Target, a DUF669 domain-containing protein: MSDFENKEIGWDEEINNEGQDFEPLPAGAYEFTVASMERARFQGSEKMAACNMANLELLVTDKDGNERKVFDSLYLNTKAEWRLSQFFLSIGQKKKGEPLRPNWNEVPGSAGKVELIVNSYTDKNGNPKRNNKVSKYLPYEPKKFTAGNF

Starting design, a 91-residue helical minibinder: DILELLILMIELAMEFAEEQREKRQQQQQQGEEQDAEDIEFLYYIGKFSDMRDYFKDNYEEIIKEATEEELREYMQQFLDLLFDFLEFISQ

Modelled complex:
Amino acid sequence: MSDFENKEIGWDEEINNEGQDFEPLPAGAYEFTVASMERARFQGSEKMAACNMANLELLVTDKDGNERKVFDSLYLNTKAEWRLSQFFLSIGQKKKGEPLRPNWNEVPGSAGKVELIVNSYTDKNGNPKRNNKVSKYLPYEPKKFTAGNF
Amino acid sequence: DILELLILMIELAMEFAEEQREKRQQQQQQGEEQDAEDIEFLYYIGKFSDMRDYFKDNYEEIIKEATEEELREYMQQFLDLLFDFLEFISQ
Repeated sequence: MSDFENKEIGWDEEINNEGQDFEPLPAGAYEFTVASMERARFQGSEKMAACNMANLELLVTDKDGNERKVFDSLYLNTKAEWRLSQFFLSIGQKKKGEPLRPNWNEVPGSAGKVELIVNSYTDKNGNPKRNNKVSKYLPYEPKKFTAGNF
Repeated sequence: DILELLILMIELAMEFAEEQREKRQQQQQQGEEQDAEDIEFLYYIGKFSDMRDYFKDNYEEIIKEATEEELREYMQQFLDLLFDFLEFISQ
């Protein structure tokens, strides 16, 4: 039994095979860099008032060295302040126990540590899908460079 | 022992919180509104996870050195968090 047939497709034949979706990364802790950040506005909901938000693209490296993009939104709302604090602690702008005025311009390129989970959802076509979602940001101590080392 | 019971209770609370989170997501469309509401679920699951990890990582030290009053305070901290979570999902 072959995985794929090698047959010609007629000009009038229906096509349906869209290929495989990538499996999400296993739940766990990963190092990340911020590939990009876009400022946006959250319009609000019953549970969270309208607020600014930062849409992040995180670049995560798996156990095999493959890079994957993971998305997360930081809401500038007191309900999400705990997550803002975790994020800025992780990328080294915030020190524990000290208030911070974030430097958003330095967020792209920052490195940190993130805990990912596997999130299940239904897409707009009604199909079950899975992706990674950020559960929390973790403390991170990147390797320190010393003069004369690379 | 009492610390093992506390860890078990935290793990059960985490399972329950994850079940409630998944139930809520199946009732809602994916989007920014659903993402924003999920922040509070992730807060509580994360706090339970941090407590579990603390007690597991420091198990031998706590068993050897913790007083009955300190263990009671740990239990109270867990219960306070649990009741806050239950209040959250009741809304």

At the start, binder helix 2 lay across target F42, M48, Y75 and W82 and formed salt bridges with target K79, K133 and K136, while helix 1 hydrogen-bonded to target N119. All structures and binding effects described here were computed, not measured.

## Mutant 1: D50E

Binder D50 formed a salt bridge with target K136. Lengthening it to glutamate left predicted binding essentially unchanged. E50 had no lasting partner, suggesting that this bridge contributed little.

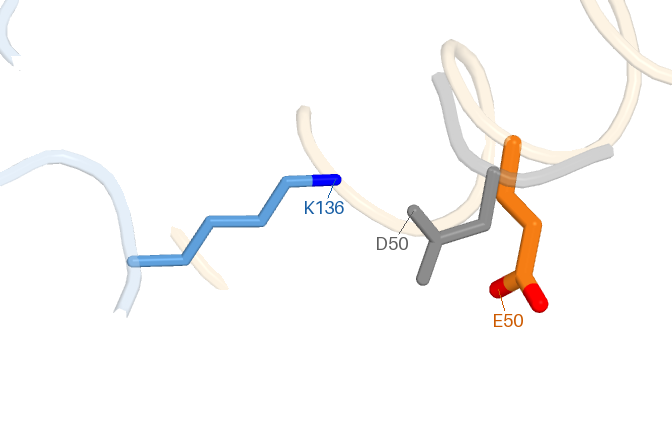
D50E beside target K136, with the old side chain gray, the new one orange and the target blue. In every panel, a dashed line is a polar contact in that particular model; only those that persist from model to model count as bonds in the text.

## Mutant 2: D35V/Y74D

Binder D35 paired with target K133, while Y74 in helix 3 had no stable contact. Predicted binding improved, and this became the running best. V35 traded the salt bridge for packing against target F42 and Y75, and D74 stayed out of contact. A nonpolar side chain probably suited those aromatic rings, although neither swap was tested alone.

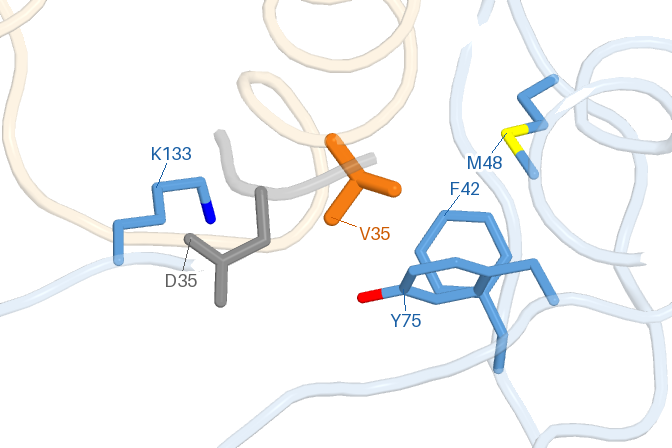
D35V with target F42, M48, Y75 and K133.

## Mutant 3: E61Q

Binder E61, late in helix 2, had no regular partner on the target. With its charge removed, predicted binding was about the same. Q61 found no partner either, and the swap was not kept.

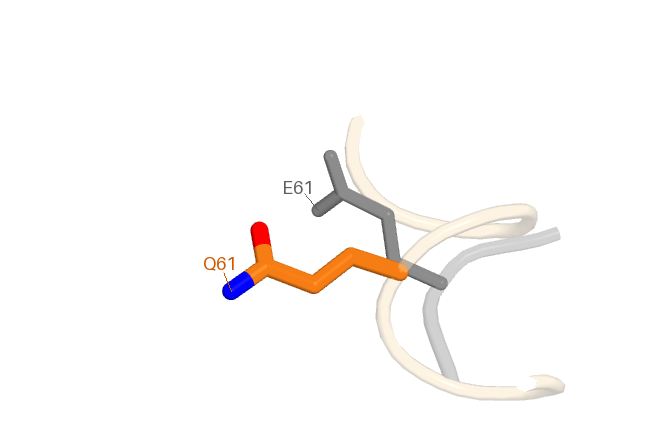
E61Q, with no target residue near enough to draw.

## Mutant 4: Q26H/Y43L

Binder Q26 grazed target S120 and T122, and Y43 rested against target W82. The pair sharply reduced predicted binding. Losing aromatic packing on W82 is one possible cause, but the mutant could not be placed reliably on the target, and either swap could have been responsible.

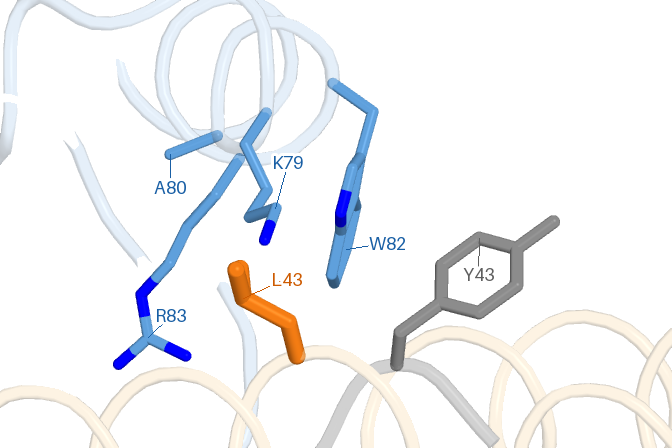
Y43L with target K79, A80, W82 and R83.

## Mutant 5: Q25N

In the running best, Q25 of helix 1 only brushed the target strand from N119 to T122. Shortening it made no real difference to predicted binding. N25 hydrogen-bonded to target N119 and binder E37 gained a salt bridge to target K47, so added polar contacts did not guarantee a gain.

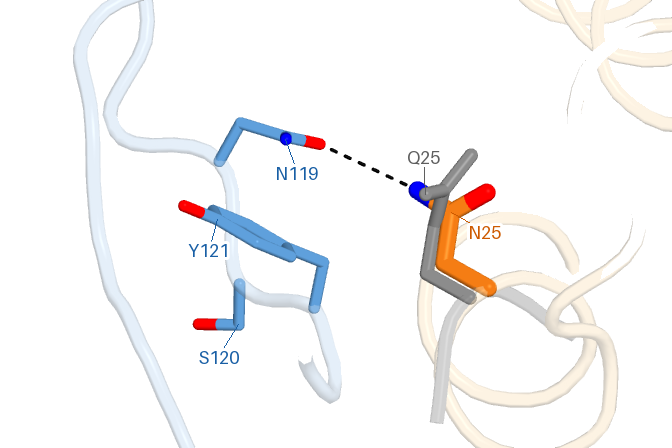
Q25N with target N119, S120 and Y121.

## Mutant 6: E22N/I39L/G46S/E61Q

Binder E22 touched target S120, and I39 sat among target M48, Y75, A80 and W82. Binder G46 just reached target K136, while E61 was free. Together the swaps improved predicted binding, and all four were carried forward.

N22 hydrogen-bonded to the S120 backbone, L39 kept only M48 and A80, and S46 met W82 and hydrogen-bonded to target Q86. Binder Q25 and Q26 also settled against target Y121. Better seating of both helices may explain the gain, with E61Q, neutral by itself earlier, the least likely contributor.

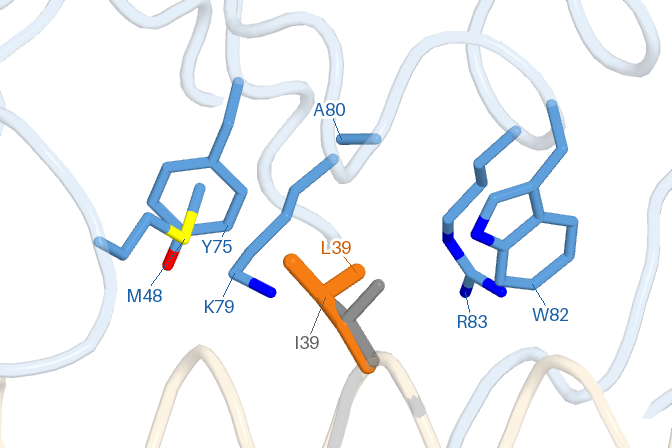
I39L with target M48, Y75, K79, A80, W82 and R83.

## Mutant 7: N22E/V35E

Binder N22 held the backbone of target S120, and V35 nestled against target F42, M48 and Y75. Predicted binding was reduced with glutamate at both positions. E22 lost contact, E35 paired with target K133, and binder E33 ended up near the like-charged target E46. Salt bridging apparently could not replace the lost packing and hydrogen bond.

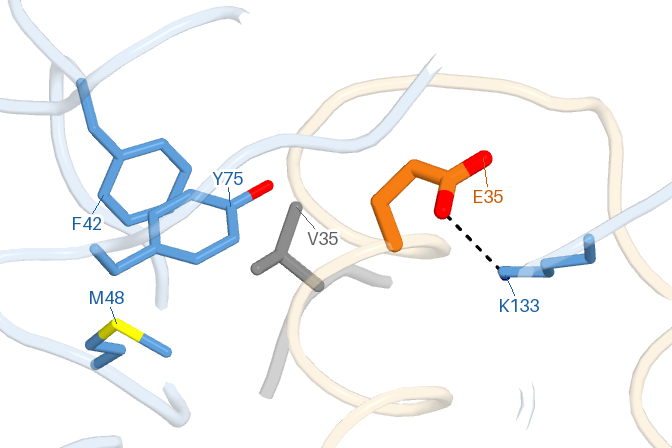
V35E with target F42, M48, Y75 and K133.

## Mutant 8: A36L

Binder A36 lay against target loop residues K47 and M48. Leucine here reduced predicted binding. It kept both neighbors and reached target K79, but binder S46 came off target W82, hinting that the extra bulk shifted helix 2.

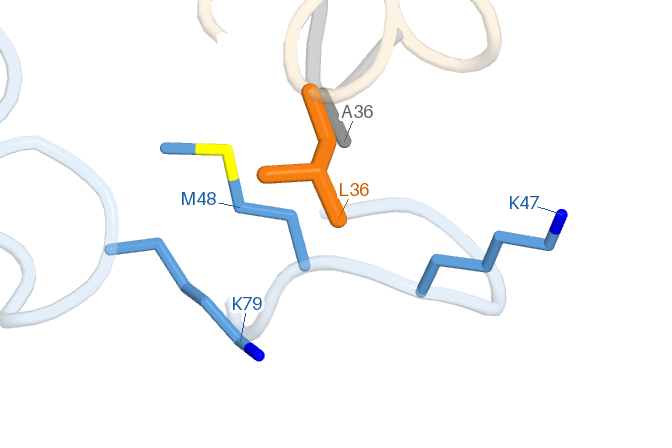
A36L with target K47, M48 and K79.

## Mutant 9: Q28L

Binder Q28, in the loop after helix 1, made no persistent contact. Predicted binding was effectively unchanged by leucine, which likewise found no target surface to cover.

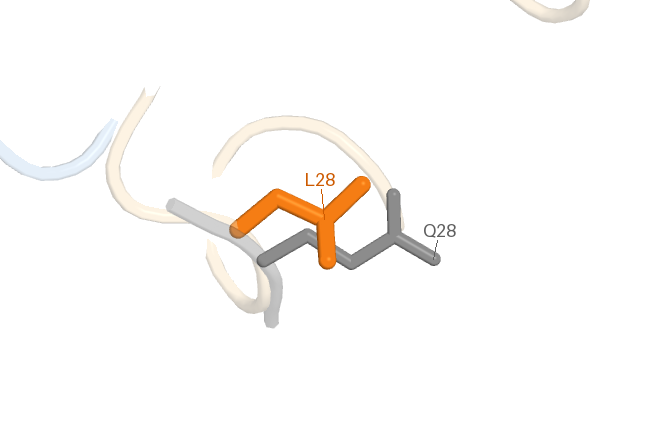
Q28L, with no target residue within drawing range.

## Mutant 10: A36V

This swap put a branched side chain where binder A36 touched target K47 and M48. The result was reduced predicted binding. V36 added contact with target K79, but hydrogen bonds from binder Q26 to target T122 and from binder E32 to target Q43 disappeared. Taken with leucine, this suggests that position 36 had little room to spare.

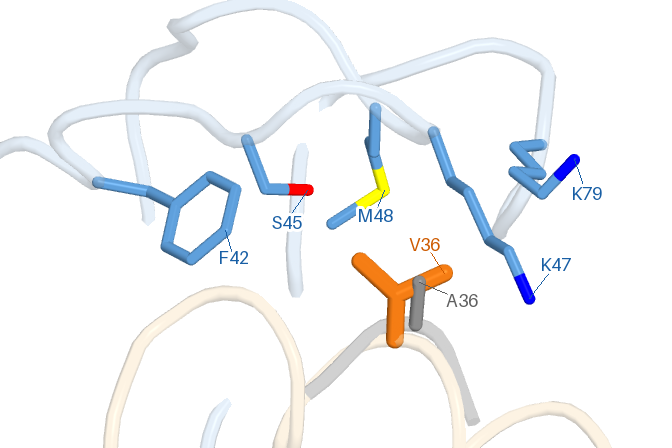
A36V with target F42, S45, K47, M48 and K79.

## Mutant 11: A66Y

Binder A66 sat in the loop after helix 2, without a stable target contact. Tyrosine improved predicted binding and joined the running best. Y66 lay against F145 and A147 in the target's C-terminal tail and hydrogen-bonded to the G148 backbone. Binder Y54 also engaged target G148 and N149. A ring that could both pack and hydrogen-bond probably helped hold the tail against the binder.

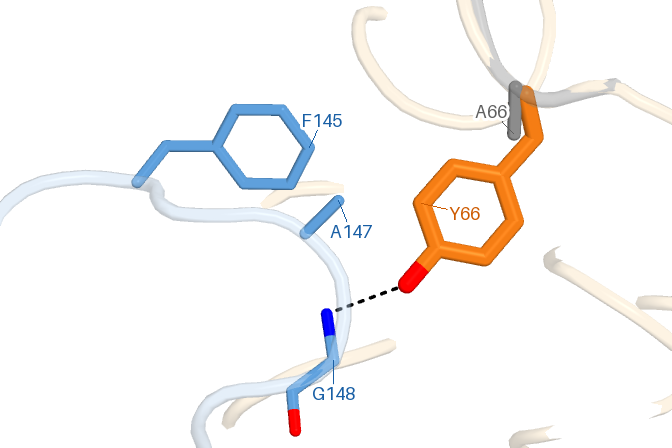
A66Y with target F145, A147 and G148.

## Mutant 12: Q25F/I45T/S49N/R52L

Binder Q25 leaned on target Y121, and I45 skimmed target I117 and S135. Binder S49 hydrogen-bonded to target E115 and K136, and R52 formed a salt bridge with E115. Predicted binding was greatly reduced. Of the new residues, only N49 kept a partner, K136, and helix 1 lost contacts with target I117 and S120. Giving up both links to E115 plausibly mattered, but the four effects could not be separated.

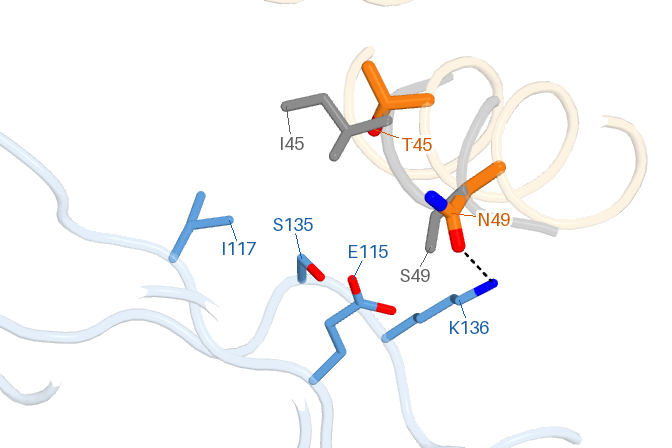
S49N and I45T with target E115, I117, S135 and K136.

## Mutant 13: Q25N

This swap recurred with binder Q25 now resting on target Y121. Predicted binding stayed about level. N25 kept that contact, so either amide seemed adequate, and Q25 remained.

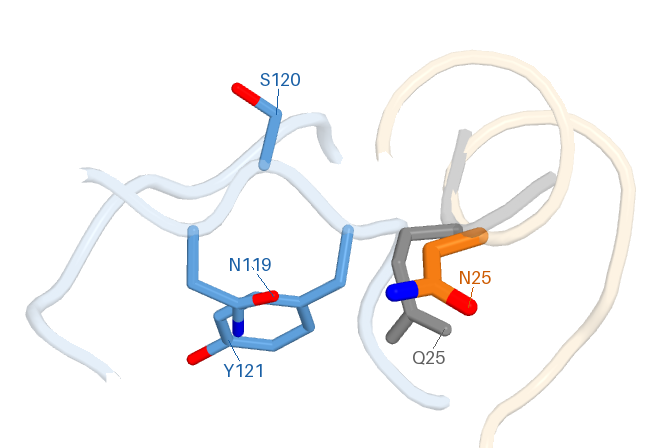
Q25N beside target N119, S120 and Y121.

## Mutant 14: S46G

Binder S46, which packed against target W82, went back to glycine. This alone caused a large reduction in predicted binding. G46 hardly reached W82, and the binder adopted a different pose. Serine may have mattered both for filling that space and for avoiding glycine's flexibility in mid-helix.

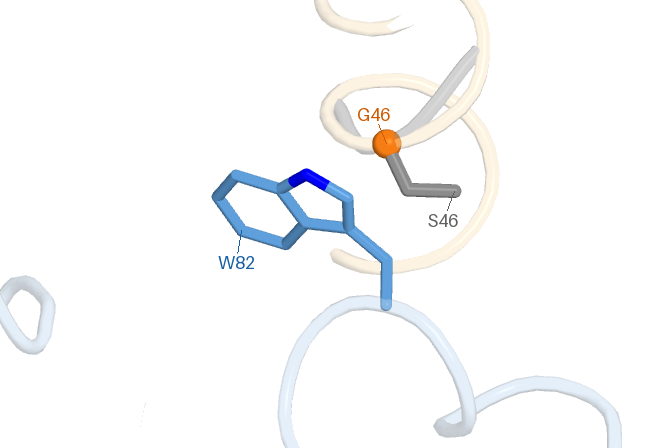
S46G near target W82, with the old binder overlaid on the new pose.

## Mutant 15: L39I/S49A/R52L/N58D

Binder L39 contacted target M48 and A80, S49 bonded to target E115 and K136, R52 paired with E115, and N58 touched target F145. Predicted binding fell steeply. I39 touched more of the target and D58 kept F145, but A49 and L52 could not make the polar links. As in mutant 12, E115 lost those partners and helix 1 lost contacts, which strengthens the case for positions 49 and 52 without isolating either.

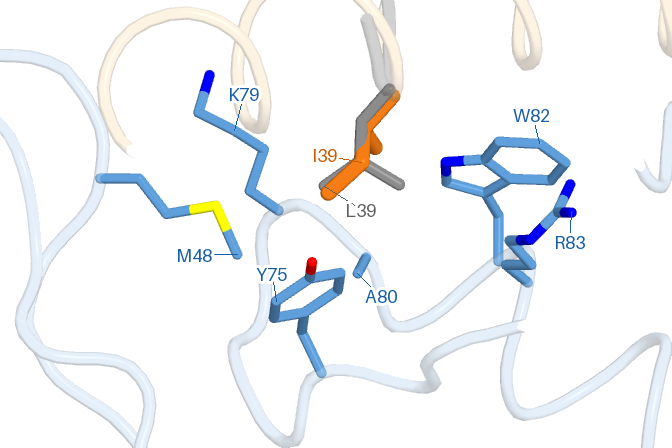
L39I with target M48, Y75, K79, A80, W82 and R83.

## Mutant 16: S46V/Y54I/F55Y/E65D

Binder S46 touched target W82, while Y54 packed with target F145, N149 and F150 and bonded to the G148 backbone. Binder F55 met F150, and E65 grazed F145. The combination strongly reduced predicted binding.

I54 retained only F145, Y55 kept F150, D65 lost contact, and V46 touched W82 and target K136. Helix 1 again lost contacts with target I117 and S120. A poorer fit to the tail, crowding at position 46, or both could be the cause.

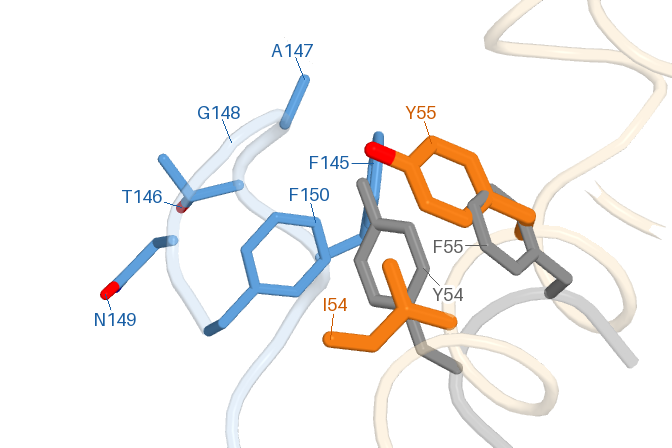
Y54I and F55Y with target residues F145 through F150.

## Mutant 17: E32N/Y43E/R52K/Q77R

Binder E32 contacted target F42 and Q43, Y43 lay on target W82, R52 paired with target E115, and Q77 touched target F150. Predicted binding was roughly unchanged, so the running best stood. N32 kept F42, E43 kept W82, K52 preserved the salt bridge, and R77 added a hydrogen bond to the target G148 backbone. The swaps were probably tolerated because most contacts survived. Here, at least, position 43 did not need a ring, which weakens that explanation for mutant 4.

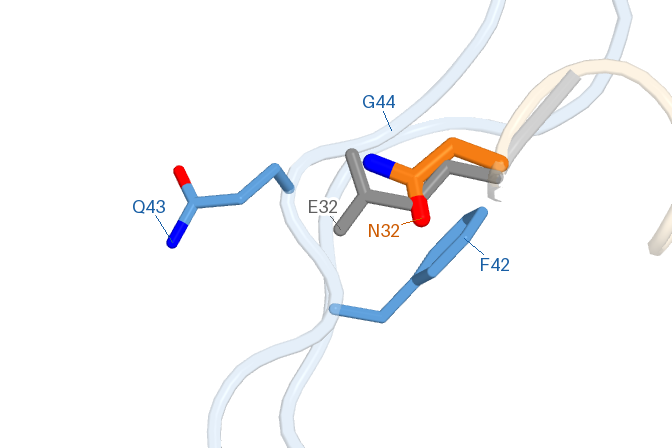
E32N with target F42, Q43 and G44.

## The resulting design

Mutant 11 was the overall best, carrying E22N/D35V/I39L/G46S/E61Q/A66Y/Y74D. Its predicted binding was greatly improved over the start, and its interface was modelled with confidence.

Its sequence: DILELLILMIELAMEFAEEQRNKRQQQQQQGEEQVAEDLEFLYYISKFSDMRDYFKDNYEQIIKEYTEEELREDMQQFLDLLFDFLEFISQ

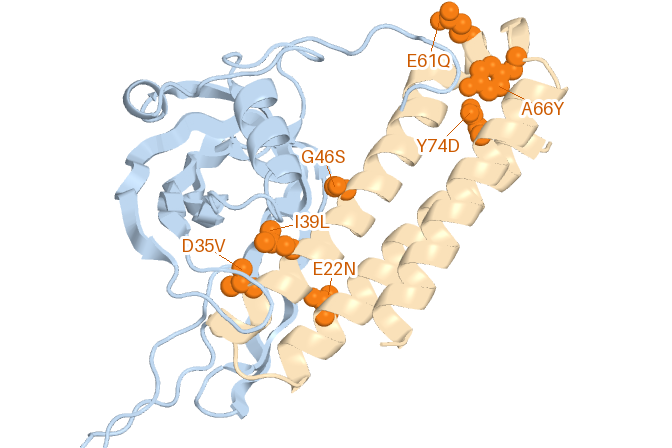
The whole final complex, with the target pale blue, the binder pale orange and side chains that differ from the start as orange spheres.

Along binder helix 2, the predictions favored nonpolar V35 and L39 against the target patch of F42, M48, Y75 and A80, a small alanine at 36, and serine at 46 beside target W82. They also favored a hydrogen-bonding S49 and a positive charge at 52 facing target E115, and N22 on the backbone of target S120. The target tail was best matched by aromatic side chains, Y66 and probably Y54. Of these preferences, only those at 36, 46 and 66 rested on single swaps.

The predictions argued against bulk at binder position 36 and glycine at 46. Less directly, they disfavored acidic residues at 22 and 35, removing the partners of target E115, and the Q26H/Y43L pair.